Target, a DUF1330 domain-containing protein from Pseudomonadota: MPAYVIGEVKILKPDELGAYGRMVAEAVARYGGRYLARGAEPFVFEGGPAHNVLLIEFPDGETARKWYASPEYQAAKKLREGKTNLRLCVIEP

Starting nanobody: QLQLVESGGGLVQAGGSMRLSCAASRNIINFTLGWHRQAPGKQRELVAKIGTESIEYADSVKGRFTISRDNTKNTVYLQMNSLKVEDTAVYYCAAFDLLFLDLYWGQGTQVTVSS

Modelled complex:
Amino acid sequence: MPAYVIGEVKILKPDELGAYGRMVAEAVARYGGRYLARGAEPFVFEGGPAHNVLLIEFPDGETARKWYASPEYQAAKKLREGKTNLRLCVIEP
Amino acid sequence: QLQLVESGGGLVQAGGSMRLSCAASRNIINFTLGWHRQAPGKQRELVAKIGTESIEYADSVKGRFTISRDNTKNTVYLQMNSLKVEDTAVYYCAAFDLLFLDLYWGQGTQVTVSS
Repeated sequence: MPAYVIGEVKILKPDELGAYGRMVAEAVARYGGRYLARGAEPFVFEGGPAHNVLLIEFPDGETARKWYASPEYQAAKKLREGKTNLRLCVIEP
Repeated sequence: QLQLVESGGGLVQAGGSMRLSCAASRNIINFTLGWHRQAPGKQRELVAKIGTESIEYADSVKGRFTISRDNTKNTVYLQMNSLKVEDTAVYYCAAFDLLFLDLYWGQGTQVTVSS
């Protein structure tokens, strides 16, 4: 059963991210993830201002959790500390 | 990589109009595009940005400047009307890659508004 990682990100310091975006994309690919949305700007019907949306499909929830805990992703996460506001979760429909 | 080249700057009298263009070296459909400016002795500031679903302007330019984009020509524009001496600055085109979260800058074009 596929799992879906959902992210909502606001970039606070875009000129300080370095290789963050590329490192995340590489980690996603390494763990068999597929981007369904890559920082898409939502059209907002309700709920006030929105941030860019990430949607990543993984083969299953175990793999998504392994990706998040991976050395590759955790290294990328350090590059965004203090530079983004991110809500990130996974669902297993 | 993305390259951005600004054009259209120069000298203009206060009250006048000027259009800036920024040509991108490739497809810009997945980018948020914008114009920033840096006046002498000041920090670079956002002037306008245009995403796929939104447009934002700095308060100082609202009603006078209009940002637009043409994805088929890989170009973003800034129409500047009712120019003031305070608008004198180097204007930079910026592109933010929504896929890889990379920020790209042009080299800048000088806009000088004379009284």

The site on the target includes a helical face (Leu17, Gly18, Tyr20, Gly21, Arg22, Ala25), strand residues (Ile11, Arg38, Gly39, Asn52) and two loop segments (Pro14 and Asp15; Glu41, Pro42 and Phe43). Numbering is sequential along each chain, with no antibody scheme applied. All structures and effects on binding are a prediction model's estimates, and none has been measured.

## Mutant 1

The starting nanobody has no reliable placement on the target, so its Leu98, in CDR3, has no assignable contacts. What does Leu98→Arg do?

Result: Predicted binding is far stronger, and this becomes the working design. Arg98 lies against target Gly39 and hydrogen-bonds to its backbone. Leucine's side chain cannot make that bond, which may help anchor the loop.

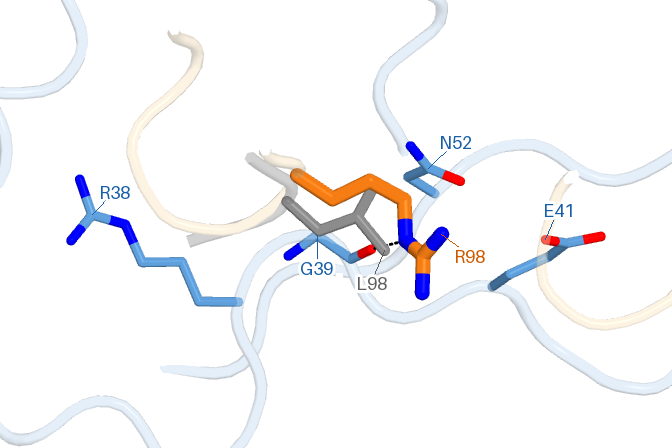
Leu98→Arg near target Arg38, Gly39, Glu41 and Asn52, with the old side chain gray, the new one orange and target residues blue. Dashes in these pictures mark polar contacts in a single prediction; the discussion ignores those that don't recur across predictions.

## Mutant 2

Binder Thr32, in CDR1, makes no consistent contact with the target. How does Thr32→Ala fare?

Result: It ranks worse. Ala32 also has no steady partner, but binder Arg98 trades its hydrogen bond to Gly39 for a salt bridge with target Glu41. Thr32 may therefore help position CDR3 indirectly.

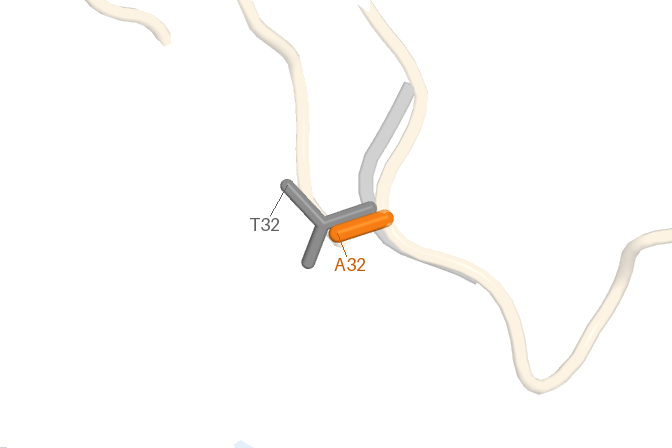
Thr32→Ala, with no target residue near enough to draw.

## Mutant 3

Gly51 in CDR2 grazes target Glu41, while Asp102 in CDR3 forms a salt bridge with target Arg22. What follows from Gly51→Ser + Asp102→Leu?

Result: The predicted effect is strongly negative, and the nanobody can no longer be placed with confidence. Losing the charge pair is a plausible cause, although crowding at position 51 could also contribute.

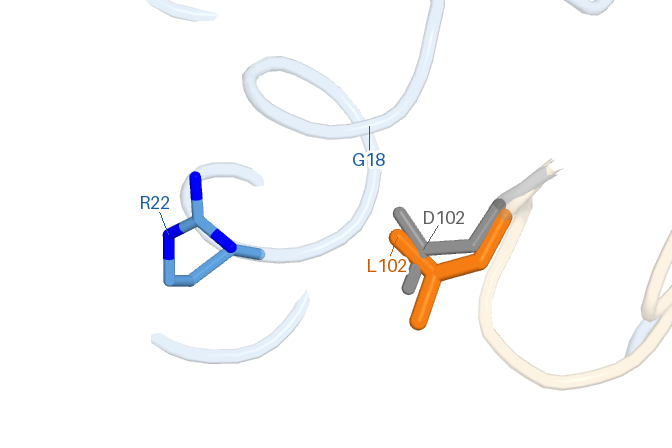
Asp102→Leu beside target Gly18 and Arg22.

## Mutant 4

Ser54 in CDR2 hydrogen-bonds to target Glu41 through both its backbone and its side chain. What happens with Ser54→His?

Result: Predicted binding is essentially unchanged, and Ser54 stays. His54 keeps only the backbone bond, while binder Thr52 gains a hydrogen bond to Glu41, perhaps making up for the missing serine hydroxyl.

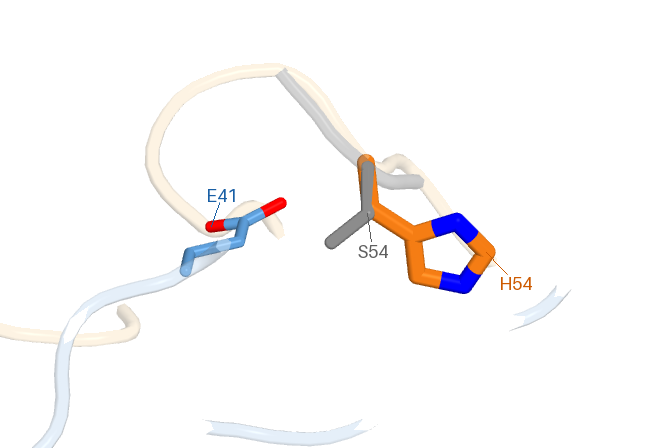
Ser54→His beside target Glu41.

## Mutant 5

Glu53 in CDR2 rests against target Phe43. Leu101 in CDR3 nestles against target Leu17, Tyr20 and Gly21, and its backbone hydrogen-bonds to that of Gly18. How does Glu53→Gly + Leu101→His compare?

Result: By the model, this mutant is far less likely to bind, and its position is uncertain. Either swap could disrupt packing, and the pair alone cannot tell their effects apart.

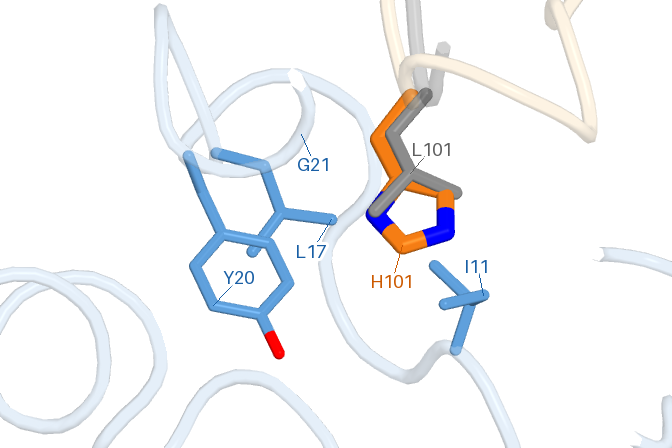
Leu101→His among target Ile11, Leu17, Tyr20 and Gly21.

## Mutant 6

Leu103 in CDR3 leans on the target loop at Pro14 and Asp15. What is the effect of Leu103→Trp?

Result: Predicted binding is much weaker, with no dependable arrangement of the complex. Tryptophan is also hydrophobic, so the likely difficulty is fitting its large, rigid ring against this loop.

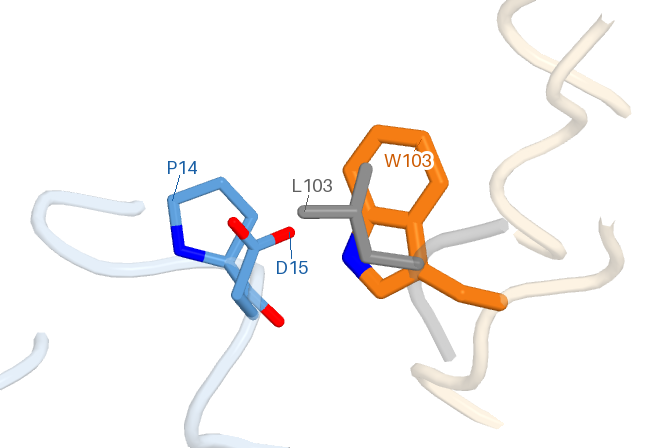
Leu103→Trp beside target Pro14 and Asp15.

## Mutant 7

Binder Arg98 touches target Gly39 and hydrogen-bonds to its backbone. What does Arg98→Tyr change?

Result: Predicted binding is reduced. Tyr98 contacts target Ile11, Gly39 and Asn52 but lacks the hydrogen bond, and binder Leu101 loses both its packing against Leu17 and its backbone bond with Gly18. The ring seems to gain local contact at the cost of shifting CDR3 on the helix.

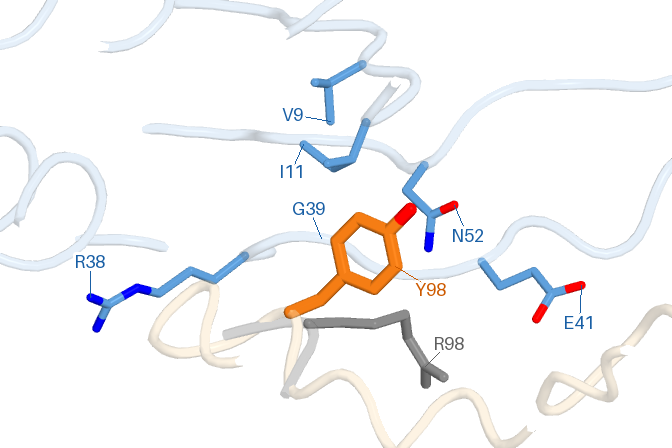
Arg98→Tyr with target Val9, Ile11, Arg38, Gly39, Glu41 and Asn52.

## Mutant 8

Binder Glu53 meets target Phe43, and binder Arg98 bonds to the backbone of Gly39. Where does Glu53→Val + Arg98→Glu rank?

Result: It ranks far worse, and the model finds no convincing placement. Glutamate cannot donate arginine's hydrogen bond and may be repelled by target Glu41, though the valine's share in the loss is unknown.

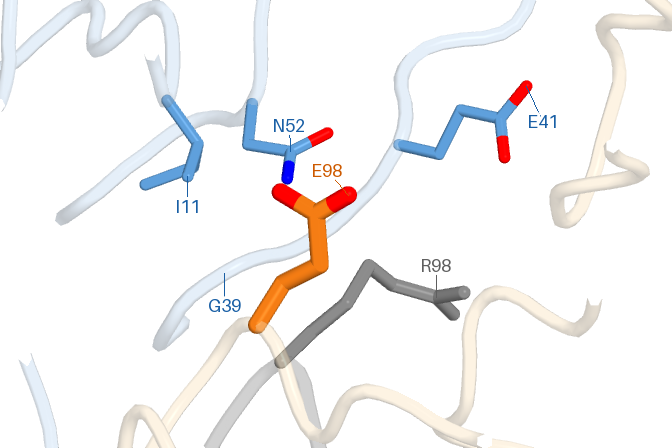
Arg98→Glu, laid onto the working design's pose, near target Ile11, Gly39, Glu41 and Asn52.

## Mutant 9

Binder Leu101 sits on the target helix at Leu17, Tyr20 and Gly21. What does Leu101→His do on its own?

Result: Predicted binding is sharply reduced, leaving no trustworthy contacts to inspect. This swap alone is enough for a loss like that of mutant 5. A polar, flat imidazole probably suits this nonpolar patch poorly.

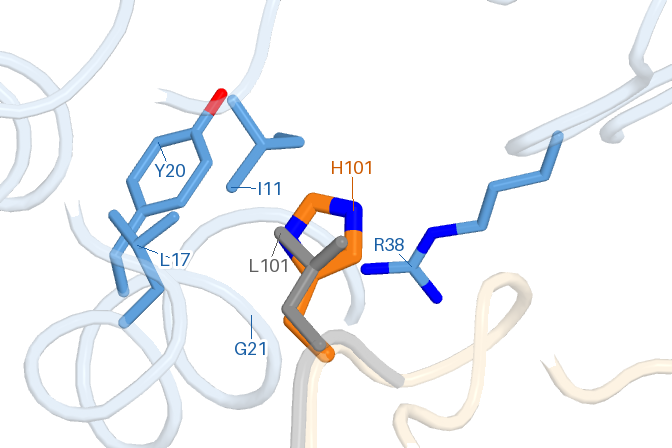
Leu101→His with target Ile11, Leu17, Tyr20, Gly21 and Arg38.

## Mutant 10

Glutamine offers a flexible, uncharged side chain where binder Leu101 meets the same helical patch. How does Leu101→Gln fare?

Result: The model makes this mutant much less likely to bind and cannot settle on a pose. Burying an amide without suitable hydrogen-bond partners is costly, which may explain why flexibility does not help.

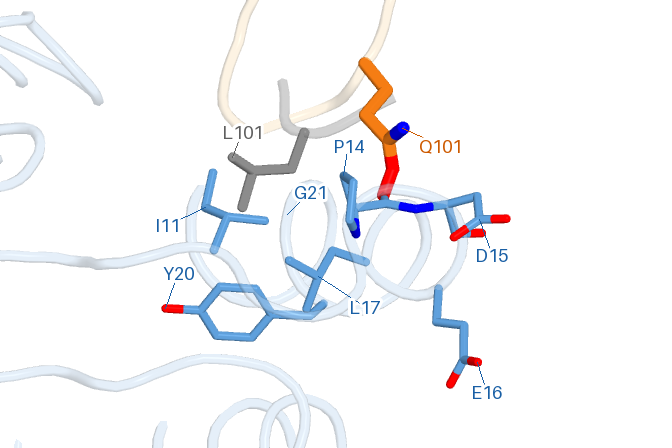
Leu101→Gln near target residues including Ile11, Pro14, Leu17, Tyr20 and Gly21.

## Mutant 11

Binder Glu53 lies against target Phe43. What comes of reversing its charge with Glu53→Arg?

Result: It ranks about the same, so the working design keeps Glu53. Arg53 still touches Phe43, bonds through its own backbone to target Glu41, and hydrogen-bonds to the backbones of Glu41 and Pro42. The added bonds bring no clear gain, and the contacts do not explain why. The sign of the charge seems to matter little here.

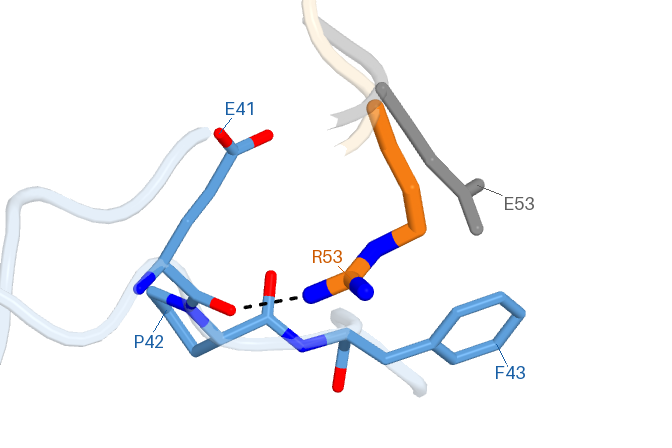
Glu53→Arg beside target Glu41, Pro42 and Phe43.

## Mutant 12

Binder Leu101 contacts target Leu17, Tyr20 and Gly21, with a backbone bond to Gly18. What happens with Leu101→Val, which keeps the side chain aliphatic?

Result: Predicted binding is far weaker, and the complex is again poorly defined. Valine is shorter and branches closer to the backbone. Taken with histidine and glutamine, it suggests that this patch needs leucine's reach and shape as well as its nonpolar character.

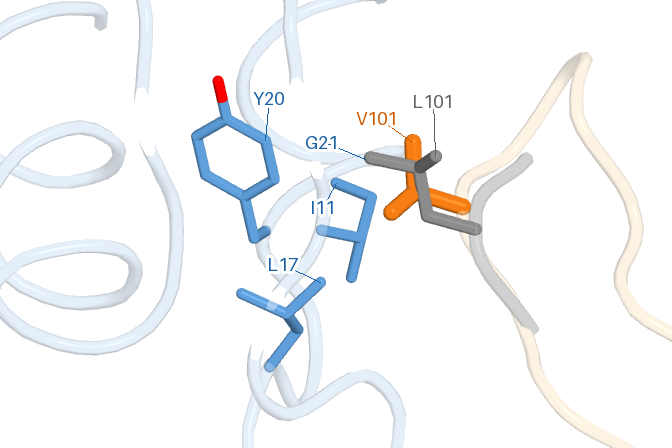
Leu101→Val among target Ile11, Leu17, Tyr20 and Gly21.

## Mutant 13

In CDR2, Thr52 touches target Glu41 and bonds to it through the binder backbone, while Glu53 contacts target Phe43. How does Thr52→Tyr + Glu53→Tyr compare?

Result: Predicted binding is improved, and both swaps enter the working design. Tyr52 retains threonine's contacts. Tyr53 spreads across Glu41, Pro42 and Phe43, with its backbone bonded to Glu41, and binder Phe100 now rests on target Arg38. An aromatic ring plausibly suits the proline and phenylalanine surface, but neither swap is tested alone.

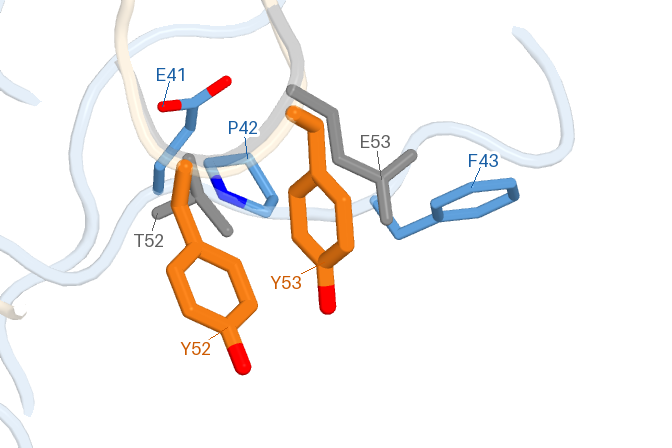
Thr52→Tyr + Glu53→Tyr beside target Glu41, Pro42 and Phe43.

## Mutant 14

Phe100 in CDR3 lies against target Arg38. What is the effect of Phe100→Trp?

Result: The predicted effect is positive, and Trp100 is carried forward. It contacts target Arg22 and Ala25 as well as Arg38, and its backbone hydrogen-bonds to Arg22. The larger ring appears to bridge helix and strand, and arginine side chains are often good partners for an aromatic face.

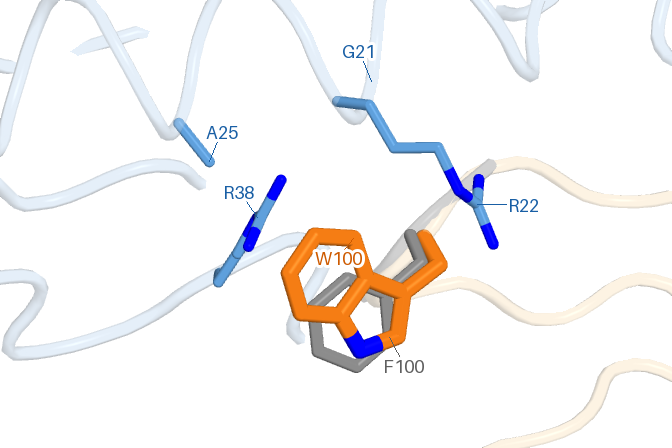
Phe100→Trp with target Gly21, Arg22, Ala25 and Arg38.

## Mutant 15

Binder Trp100 spans target Arg22, Ala25 and Arg38. Where does Trp100→Leu rank?

Result: This mutant ranks worse, so tryptophan stays. Leu100 only brushes target Gly18, Gly21 and Arg38, and the backbone bond to Arg22 is gone. Since tryptophan outranks both phenylalanine and leucine, a broad ring is probably what this position needs.

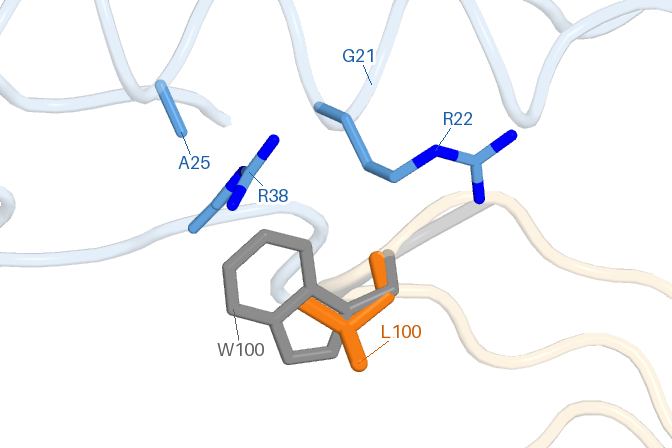
Trp100→Leu with target Gly21, Arg22, Ala25 and Arg38.

## Mutant 16

Binder Gly51 makes glancing contact with target Glu41, and binder Leu103 rests on Pro14 and Asp15. What follows from Gly51→Tyr + Leu103→His?

Result: Predicted binding is greatly reduced, and no reliable pose emerges. Tyrosine may not fit where glycine sits, or histidine may pair poorly with the proline. The effects cannot be separated, although mutant 6 shows that position 103 is sensitive.

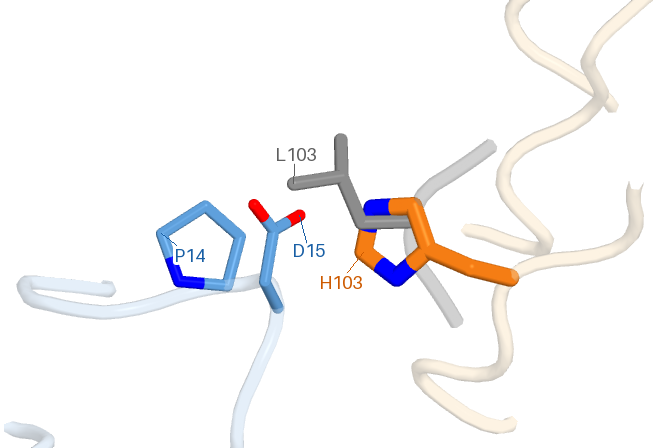
Leu103→His beside target Pro14 and Asp15.

## Mutant 17

Binder Tyr52 touches target Glu41 and makes a backbone hydrogen bond to it, while the backbone of Leu99, in CDR3, bonds to target Arg38. What does Tyr52→Thr + Leu99→Ala do?

Result: Predicted binding is stronger, and both swaps are kept. The restored Thr52 makes the same contacts as tyrosine, so a ring there appears dispensable. Ala99 keeps the backbone bond and now also sits snugly against Arg38. A smaller side chain may let the loop approach more closely, but the gain belongs to the pair.

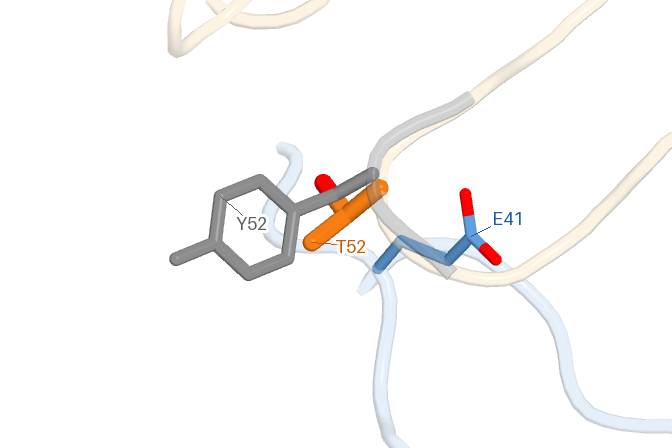
Tyr52→Thr beside target Glu41.

## The design and its site

Mutant 17 is the best design overall and ranks far better than the start. It differs from the starting nanobody by Glu53→Tyr + Leu98→Arg + Leu99→Ala + Phe100→Trp, and its interface is predicted with confidence.

Final nanobody: QLQLVESGGGLVQAGGSMRLSCAASRNIINFTLGWHRQAPGKQRELVAKIGTYSIEYADSVKGRFTISRDNTKNTVYLQMNSLKVEDTAVYYCAAFDRAWLDLYWGQGTQVTVSS

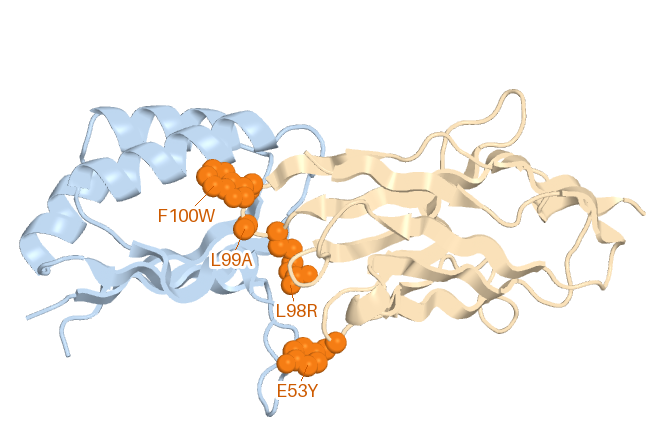
The whole final complex, with the target pale blue, the binder pale orange and the side chains that differ from the start as orange spheres.

In the predictions, CDR3 carries most of the interface. They favor arginine at binder position 98 to hydrogen-bond with the backbone of target Gly39, tryptophan at 100 to span Arg22, Ala25 and Arg38, and leucine at both 101 and 103, for the helical patch and the Pro14 loop respectively. A small alanine at 99 fits against target Arg38, and aspartate at 102 pairs with Arg22, though neither is tested in isolation. Binder Phe96, never varied, adds nonpolar contact with target Ile11 and Pro14.

CDR2 holds the target loop from Glu41 to Phe43, using backbone hydrogen bonds from positions 52 to 54, and it tolerates more variety. The favored design has tyrosine at 53, flanked by threonine and serine.

The predictions argue against polar or shorter side chains at 101, tryptophan at 103, leucine at 100, and leucine or tyrosine at 98. They also favor keeping Thr32, despite its lack of steady target contact. Replacing Gly51 or Asp102, or placing an acid at 98, looks risky, although that evidence comes only from paired swaps.